Designing a minibinder for S-ribosylhomocysteine lyase

How can a small helical protein grip a surface where greasy side chains are interspersed with charged ones? That is the problem at this largely helical site on S-ribosylhomocysteine lyase from Eubacteriales. Leucines and isoleucines lie among acidic residues and arginines, and covering the former risks taking water away from the latter.

The target sequence is: MKKVENFDFDIKKVKAPFIRKSCIYEGANGDKISKFDIRFLQPNKEEFSIEAMNALEHHFNYCIREELDGVIEISPMECRTGFYLSTWGDKDSIEIKAAVEAVLRNLLISDSIPEGNSVECNNYEESSLLGMRECAENAISKGFSLNIYGE

The 78-residue starting binder is: METLEELILKLPPEEKEIAKIIAKNAKSPRYIRQHKLMAKKRGMTVEESKARAINLFFQVEDGKFYKALVKFFKERRQ

Predicted complex (target, then binder):
């Protein structure tokens, strides 16, 4: 599998939250995979707690496939400001934004974690849901820009 | 005395099914507890915190529902 397109950007100039296509891979048979940055927080200024990041990753893994076809993986960025999303095909950032915002929008009215388990009084799990809810509200309030430099 | 949940249920018919879900969840002990924690951090009431999330869910600014929410909070602060 080879990276056939790479879309560079200047990390110092971006204005989070944003969604961008970062690259395209092509397999031996011509199948394409596109990778996206889902950036919630301003690089070098803010970061998720590990707990909130893990909860968001878990939530996306359960919910994103209801909104978007061909999802391969969502993984956290090491800087804890967002997630990478990989999908089959050469998708448009508009489609990714719609799916991501739908997942987060639904979280605004959700009263549970999608694990389906009964949550007893467990501060760890309550703190995880709280972090997700705060992140979802902040991201939806601002909206994910497709113009990554705020122009 | 109109509750936030009763206000939600007045949404237009096309929103009626989701409005029922939202109103039910707004009464959930877990949802209330989450919003108590968020409200404390943000310096607002639990009802304000819940209504903010619900308003963001609909993303209807300057609409009839948004104006009703603003009125709802204004009356409770007086």
């Amino acid at each position: 599998m080879k990276k056939v397109e790479n879309f560079d950007f200047d990390i110092k100039k971006v204005k989070a939250p944003f969604i961008r296509k970062s690259c395209i891979y092509e397999g031996a048979n011509g199948d394409k995979i596109s990778k996206f940055d889902i950036r919630f927080l301003q690089p070098n200024k803010e970061e998720f707690s590990i707990e909130a990041m893990n909860a968001l990753e878990h939530h996306f893994n359960y919910c994103i496939r209801e909104e978007l076809d061909g999802v391969i993986e969502i993984s956290p960025m090491e800087c804890r400001t967002g997630f990478y999303l990989s999908t089959w095909g050469d998708k448009d950032s508009i489609e990714i934004k719609a799916a991501v915002e739908a997942v987060l929008r639904n979280l605004l009215i959700s009263d549970s974690i999608p694990e389906g388990n009964s949550v007893e009084c467990n501060n760890y799990e309550e703190s995880s849901l709280l972090g997700m809810r705060e992140c979802a509200e902040n991201a939806i309030s601002k909206g994910f820009s497709l113009n990554i430099y705020g122009e | 005395m109109e509750t936030l949940e009763e206000l939600i249920l007045k949404l237009p018919p096309e929103e009626k099914e989701i409005a029922k879900i939202i109103a039910k969840n707004a009464k959930s002990p877990r949802y209330i507890r989450q919003h108590k924690l968020m409200a404390k951090k943000r310096g607002m009431t639990v009802e304000e915190s819940k209504a903010r999330a619900i308003n963001l869910f609909f993303q209807v600014e300057d609409g009839k529902f948004y104006k009703a929410l603003v009125k709802f909070f204004k009356e409770r602060r007086q």

All structures and changes in binding here are computed predictions, and none is measured. Each variant is compared with the template, the best design up to that point, and its edits are carried forward only where stated. Residues numbered above 100 belong to the target, and all others to the binder.

1. Q: If I introduce Y31H, A53E and L56R, does predicted binding go down? A: Yes, it drops sharply. In the template, Y31 in helix 3 hydrogen-bonds to the backbone of target L108 and rests against I109, S110, D111 and R133. In helix 4, A53 grazes L108 and E137, while L56 lies against E137 and S141. The variant cannot be placed reliably on the target. New charges at two nonpolar positions may be responsible, but the three edits cannot be separated.

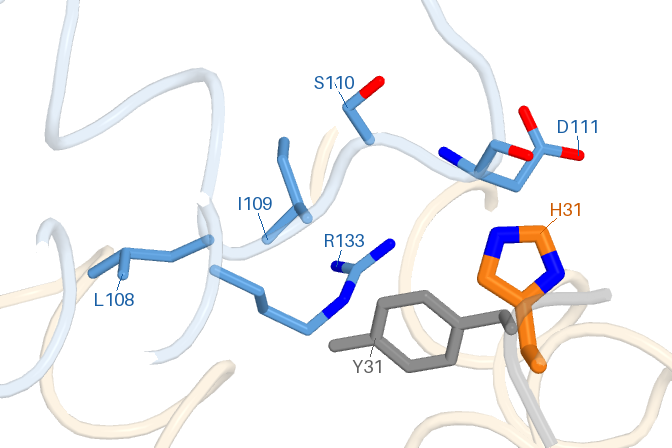
Y31H, with the variant laid onto the earlier design's pose, is shown near target L108, I109, D111 and R133, with the old side chain gray, the new one orange and target residues blue. Only one of the repeated predictions is pictured each time, with dashes for its possible hydrogen bonds; only those that persist from model to model count as bonds in the text.

2. Q: Does F57E leave predicted binding intact? A: No, it impairs it severely. F57 in helix 4 lies against target R105, L108 and I109, and makes a backbone hydrogen bond to R105. With glutamate there, no dependable binding arrangement emerges. Although an acid might seem a natural partner for R105, this single edit suggests that the position needs a nonpolar surface to cover the neighboring leucine and isoleucine.

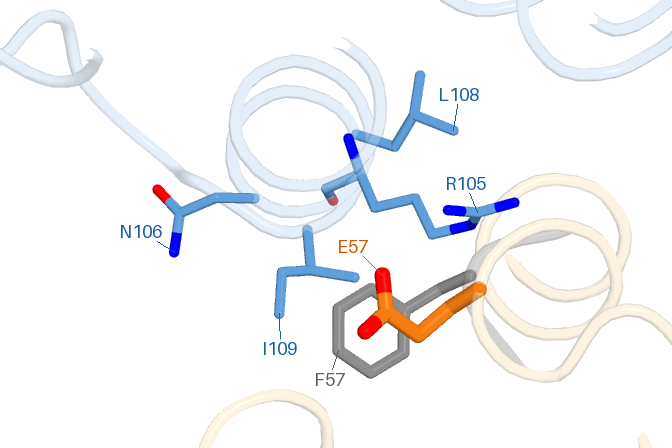
F57E is shown with target R105, N106, L108 and I109.

3. Q: Do M38K, R42A and F58M together improve or worsen predicted binding? A: They worsen it greatly. In helix 3, M38 spans target L130, R133 and E134. K38 keeps L130 and forms a salt bridge with E137, but leaves the other two, while A42 gives up the bridge R42 made to E137. In helix 4, M58 loses F58's faint touch on R105. The relocated salt bridge apparently cannot make up for the combined losses.

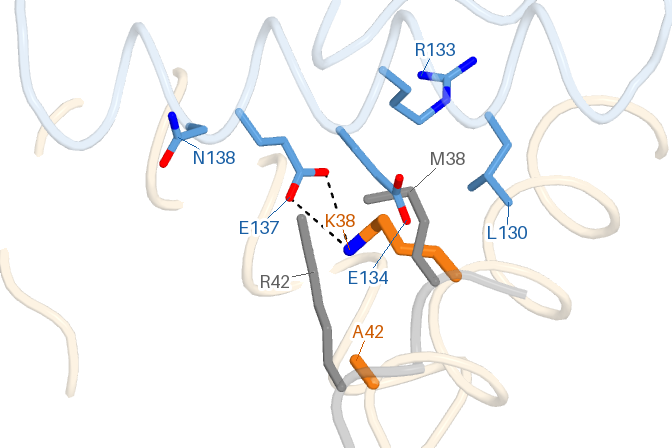
M38K and R42A are shown with target L130, R133, E134 and E137.

4. Q: Is the Q34F variant worth pursuing for binding? A: No, it is predicted to bind far worse. Q34 in helix 3 hydrogen-bonds to the backbone of target E126 and L130 while nestling against L129, L130 and R133. Phenylalanine cannot make those bonds, and it contacts L130, R133, E134 and E137 instead. Binder Y31 also loses its bond to L108 and its contacts with D111 and R133, suggesting that the bulky ring disturbs the surrounding fit.

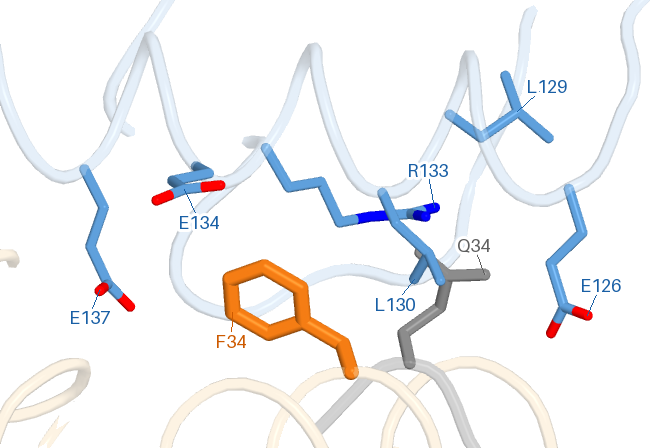
Q34F is shown with target E126, L129, L130, R133, E134 and E137.

5. Q: Is the R30K variant predicted to bind the target more tightly than the template? A: No, binding is essentially unchanged, and the template stays. R30 in helix 3 leans on target L129, whereas K30 only brushes D111. The positive charge is preserved, and the contact with L129 seems to contribute little.

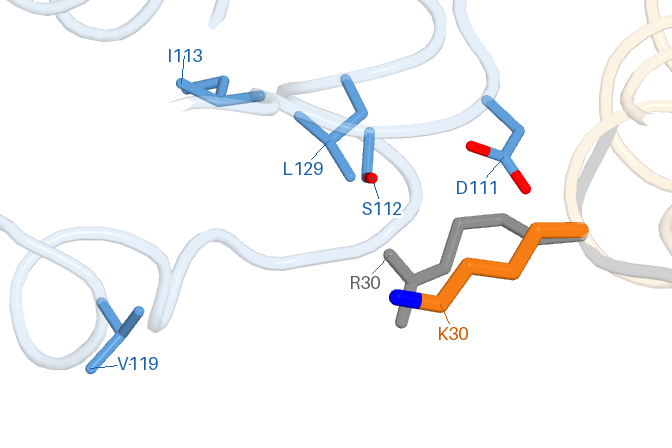
R30K is shown with target D111, S112, I113 and L129.

6. Q: Is the variant with Y31R, R33K and R42N predicted to be worse at binding than the template? A: Yes, much worse. These helix 3 edits replace the ring beside target I109, shorten the side chain that pairs with E126, and remove a positive partner of E137. No trustworthy complex results. Arginine at 31 could be unwelcome near target R133, but any of the edits may contribute.

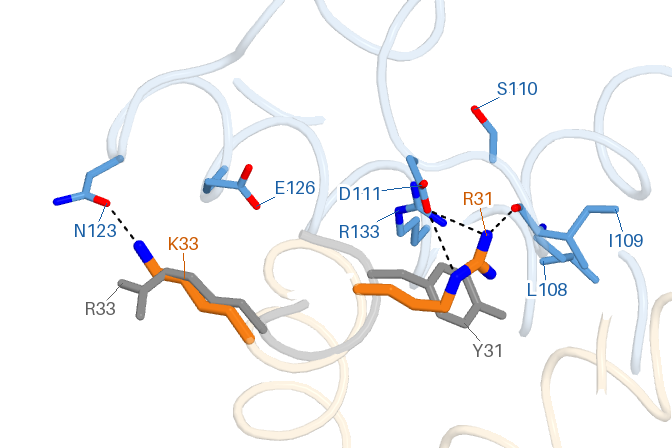
Y31R and R33K are shown with target L108, I109, D111, E126 and R133.

7. Q: If I introduce Q34E, does predicted binding go down? A: Yes, it drops. E34 gains a salt bridge with target R133 and a hydrogen bond to S112, but loses glutamine's bonds to the target backbone. Binder N25, S28 and Y31 also stop resting against D111. Glutamate resembles glutamine in shape but, like phenylalanine, lacks an amide group to donate hydrogen bonds, which may explain why both fall short.

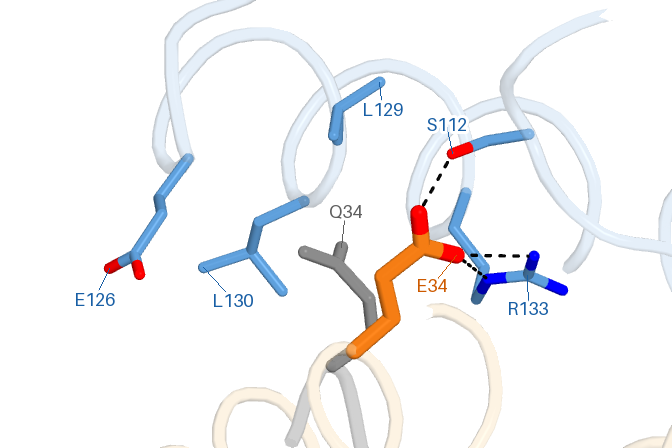
Q34E is shown with target S112, E126, L129, L130 and R133.

8. Q: Do Y31F, K50M and R52Y leave predicted binding intact? A: Yes, and they improve it, so this variant becomes the template. F31 retains contact with target I109 but gives up tyrosine's other contacts, including the bond to L108. In helix 4, Y52 trades a salt bridge with E137 for packing against that residue and a hydrogen bond to S141, and nearby L56 now reaches L108. Position 50 stays clear of the target. Better nonpolar packing may explain the gain, though no single edit can be credited.

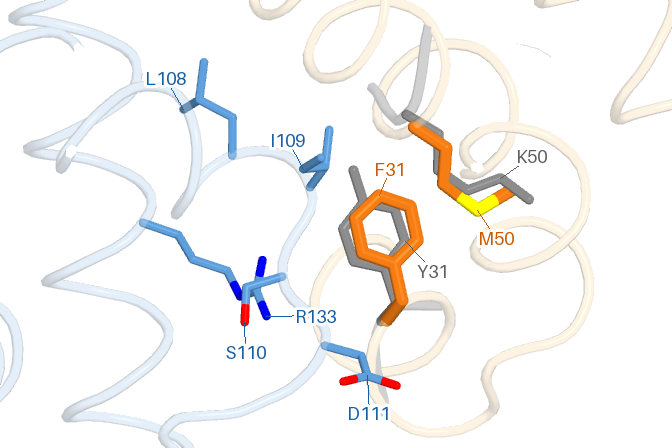
Y31F and K50M are shown with target L108, I109, D111 and R133.

9. Q: Do R33K, L37K and Q59K improve or worsen predicted binding? A: They worsen it. In helix 3, K33 loses arginine's salt bridge with target E126, and K37 still touches L130 but brings a charge to that greasy side chain. In the loop after helix 4, K59 keeps glutamine's contact with R105 while placing like charges together. Each is a plausible cost, even on a mostly acidic site.

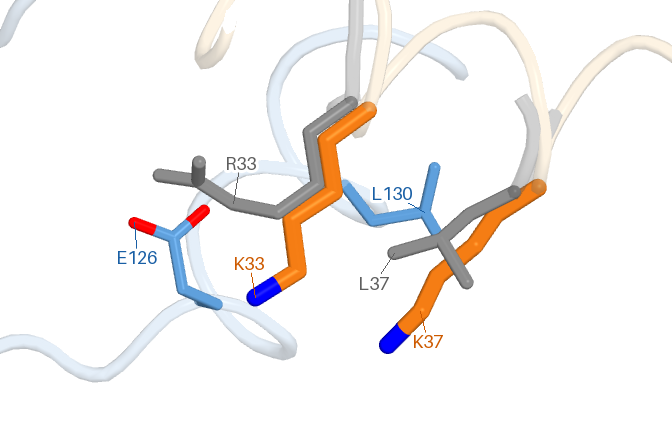
L37K and R33K are shown with target E126 and L130.

10. Q: Is the L11F variant worth pursuing for binding? A: Yes, it is predicted to bind better and becomes the template. Neither residue at this helix 1 position makes a lasting contact with the target. Elsewhere, binder I22 replaces I21 against target I109, and N25 replaces R30 against D111. The ring may adjust how the binder's helices sit together, but the contacts do not establish a cause.

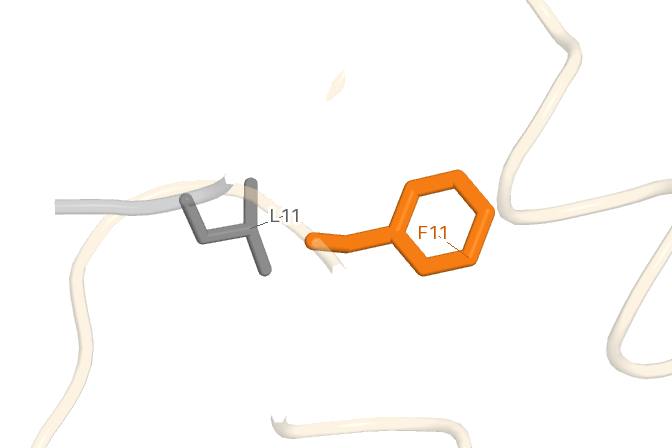
L11F is shown with no target residue close enough to be drawn.

11. Q: Is the variant with N25L, L37E and F57L predicted to bind more tightly than the template? A: No, binding is far weaker, and the complex cannot be modelled with confidence. N25 in helix 2 hydrogen-bonds to the backbone of target I109, which a leucine side chain cannot do. L37E puts an acid where leucine met L130, and F57L removes the ring beside R105 and I109. Their separate effects are unknown.

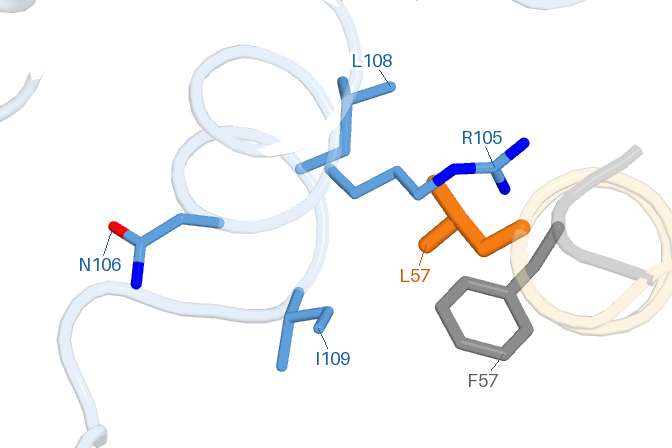
F57L is shown with target R105, N106, L108 and I109.

12. Q: Is the variant with M38W, K41N and F57W predicted to be worse at binding than the template? A: Yes, far worse. W38 keeps target L130 and R133 and reaches I113, but abandons E134 and E137. Also in helix 3, N41 touches L130 instead of forming lysine's salt bridge with E134, and R33 loses its bridge to E126. W57 preserves phenylalanine's contacts, so the helix 3 edits are the likelier cause, though this is unproven.

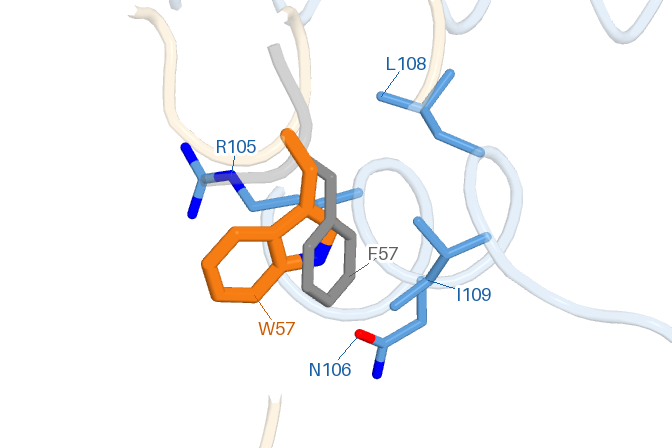
F57W is shown with target R105, N106, L108 and I109.

13. Q: If I introduce S28N, N55H and V60I, does predicted binding go down? A: Yes, it drops. S28, in the loop before helix 3, hydrogen-bonds to target D111, whereas N28 touches it without that bond. Positions 55 in helix 4 and 60 in the following loop stay off the target before and after. A short hydroxyl side chain may suit D111 better, although the other edits could act indirectly.

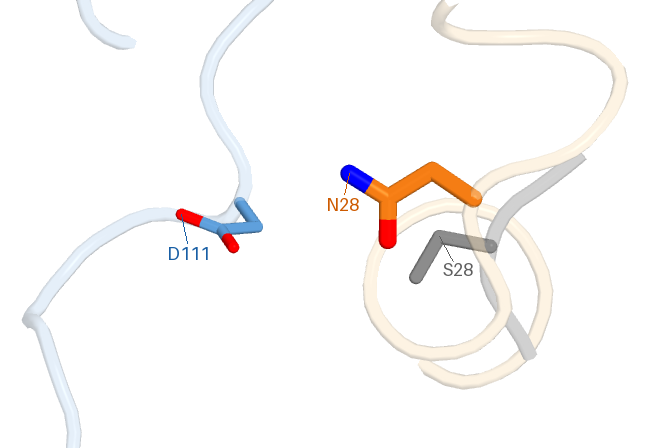
S28N is shown with target D111.

14. Q: Does M38Q leave predicted binding intact? A: No, it impairs it. In this template M38 stretches across target L130, R133, E134 and E137. Q38 keeps L130 and hydrogen-bonds to E137, but loses R133 and E134, and binder L37 slips off L130. Methionine's flexible, nonpolar chain probably fits along the carbon stems of these charged residues, a reading consistent with the lysine and tryptophan variants.

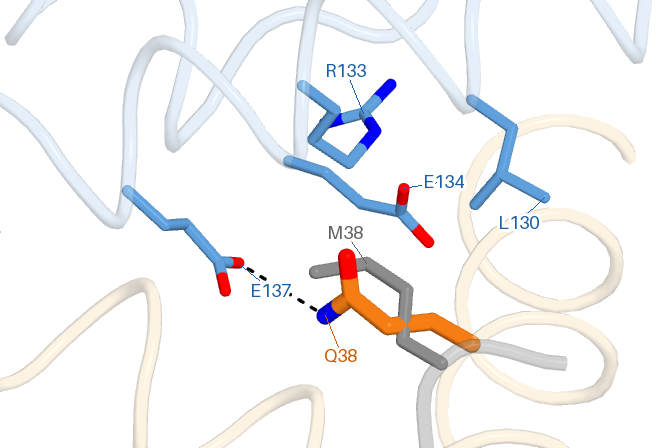
M38Q is shown with target L130, R133, E134 and E137.

15. Q: Do T3I, L7Y and A26I improve or worsen predicted binding? A: They worsen it. These positions, in the opening loop, helix 1 and helix 2 respectively, have no persistent target contact before or after. Binder F31 even gains a contact with target D111, so the interface does not explain the decline. Larger side chains may strain the binder's own fold.

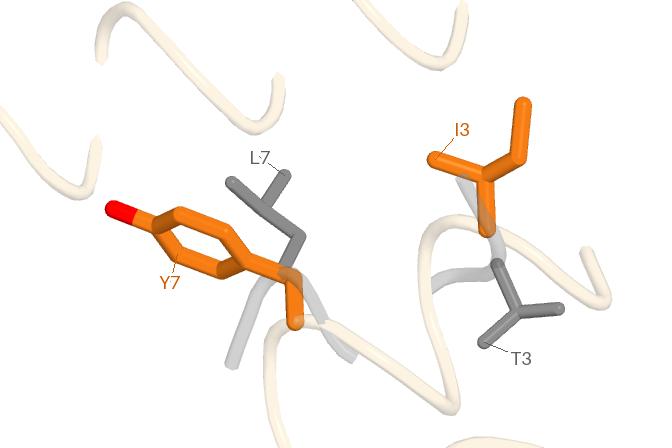
T3I and L7Y are shown with no target residue close enough to be drawn.

16. Q: Is the variant with R33L, L56H and F57N worth pursuing for binding? A: No, it is predicted to bind much worse, and its position on the target is uncertain. L33 cannot form a salt bridge with target E126. More polar side chains replace L56, which covers L108, E137, I140 and S141, and F57, which covers R105 and I109. The result agrees with F57E without isolating any edit.

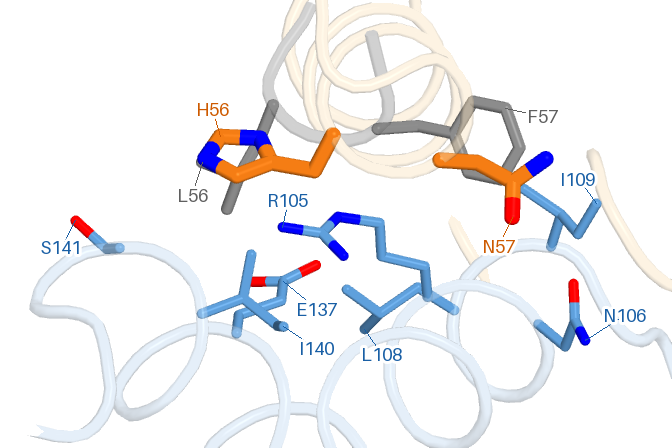
F57N and L56H are shown with target R105, L108, I109, E137, I140 and S141.

17. Q: Is the variant with P12F, F57Y and V60A predicted to bind more tightly than the template? A: Yes, it binds more tightly and becomes the template. Y57 preserves the backbone hydrogen bond to target R105 and the packing against R105 and I109. Loop positions 12 and 60 remain away from the target, and binder R30 leaves L129. Tyrosine appears compatible with this patch, but the contacts do not reveal which edit helps.

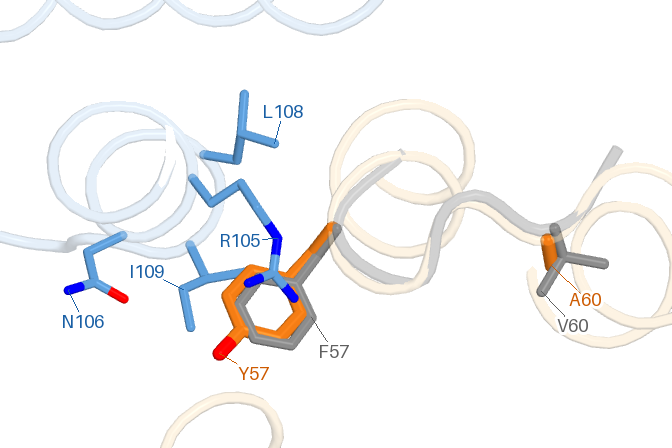
F57Y and V60A are shown with target R105, N106, L108 and I109.

The best design overall is variant 17, predicted to bind far better than the start, with a confidently modelled interface. It carries L11F, P12F, Y31F, K50M, R52Y, F57Y and V60A.

Its sequence is: METLEELILKFFPEEKEIAKIIAKNAKSPRFIRQHKLMAKKRGMTVEESMAYAINLYFQAEDGKFYKALVKFFKERRQ

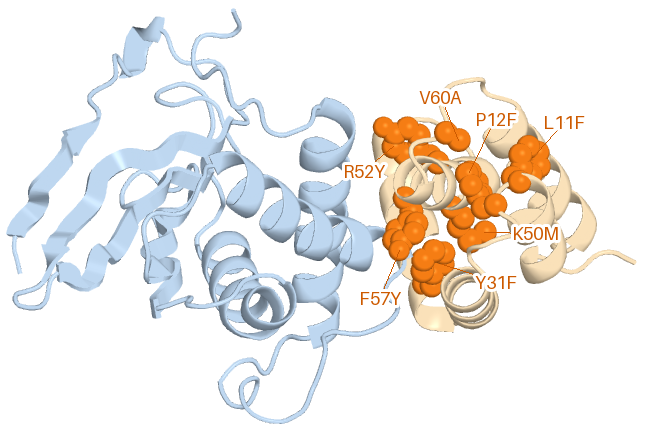
The whole final complex is shown with the target pale blue, the binder pale orange and the side chains that differ from the start as orange spheres.

What does this target want from a binder? The predictions favor nonpolar cover for its leucines and isoleucines: phenylalanine or tyrosine at binder positions 31 and 57 against target I109, and leucine at 56 against L108 and I140. Tyrosine at 52 is compatible with E137. The clearest single-edit evidence supports glutamine at 34, donating a hydrogen bond to the target backbone, and methionine at 38, lying across L130 and its charged neighbors.

Around these, the favored designs keep N25 bonded to the backbone of target I109 and S28 bonded to D111, with R33, K41 and R42 pairing with E126, E134 and E137. These preferences rest on combined edits and are less certain. Position 30 accepts arginine or lysine, and a position away from the interface, such as 11, can still matter.

The predictions argue against an acid at 57, an acid or a bulky ring at 34, and replacing M38 with a polar side chain. More tentatively, they discourage charges at 37 and 56, and lysine at 59 beside target R105. In these models, a new salt bridge or hydrogen bond is a poor trade when it costs close packing or a well-placed amide.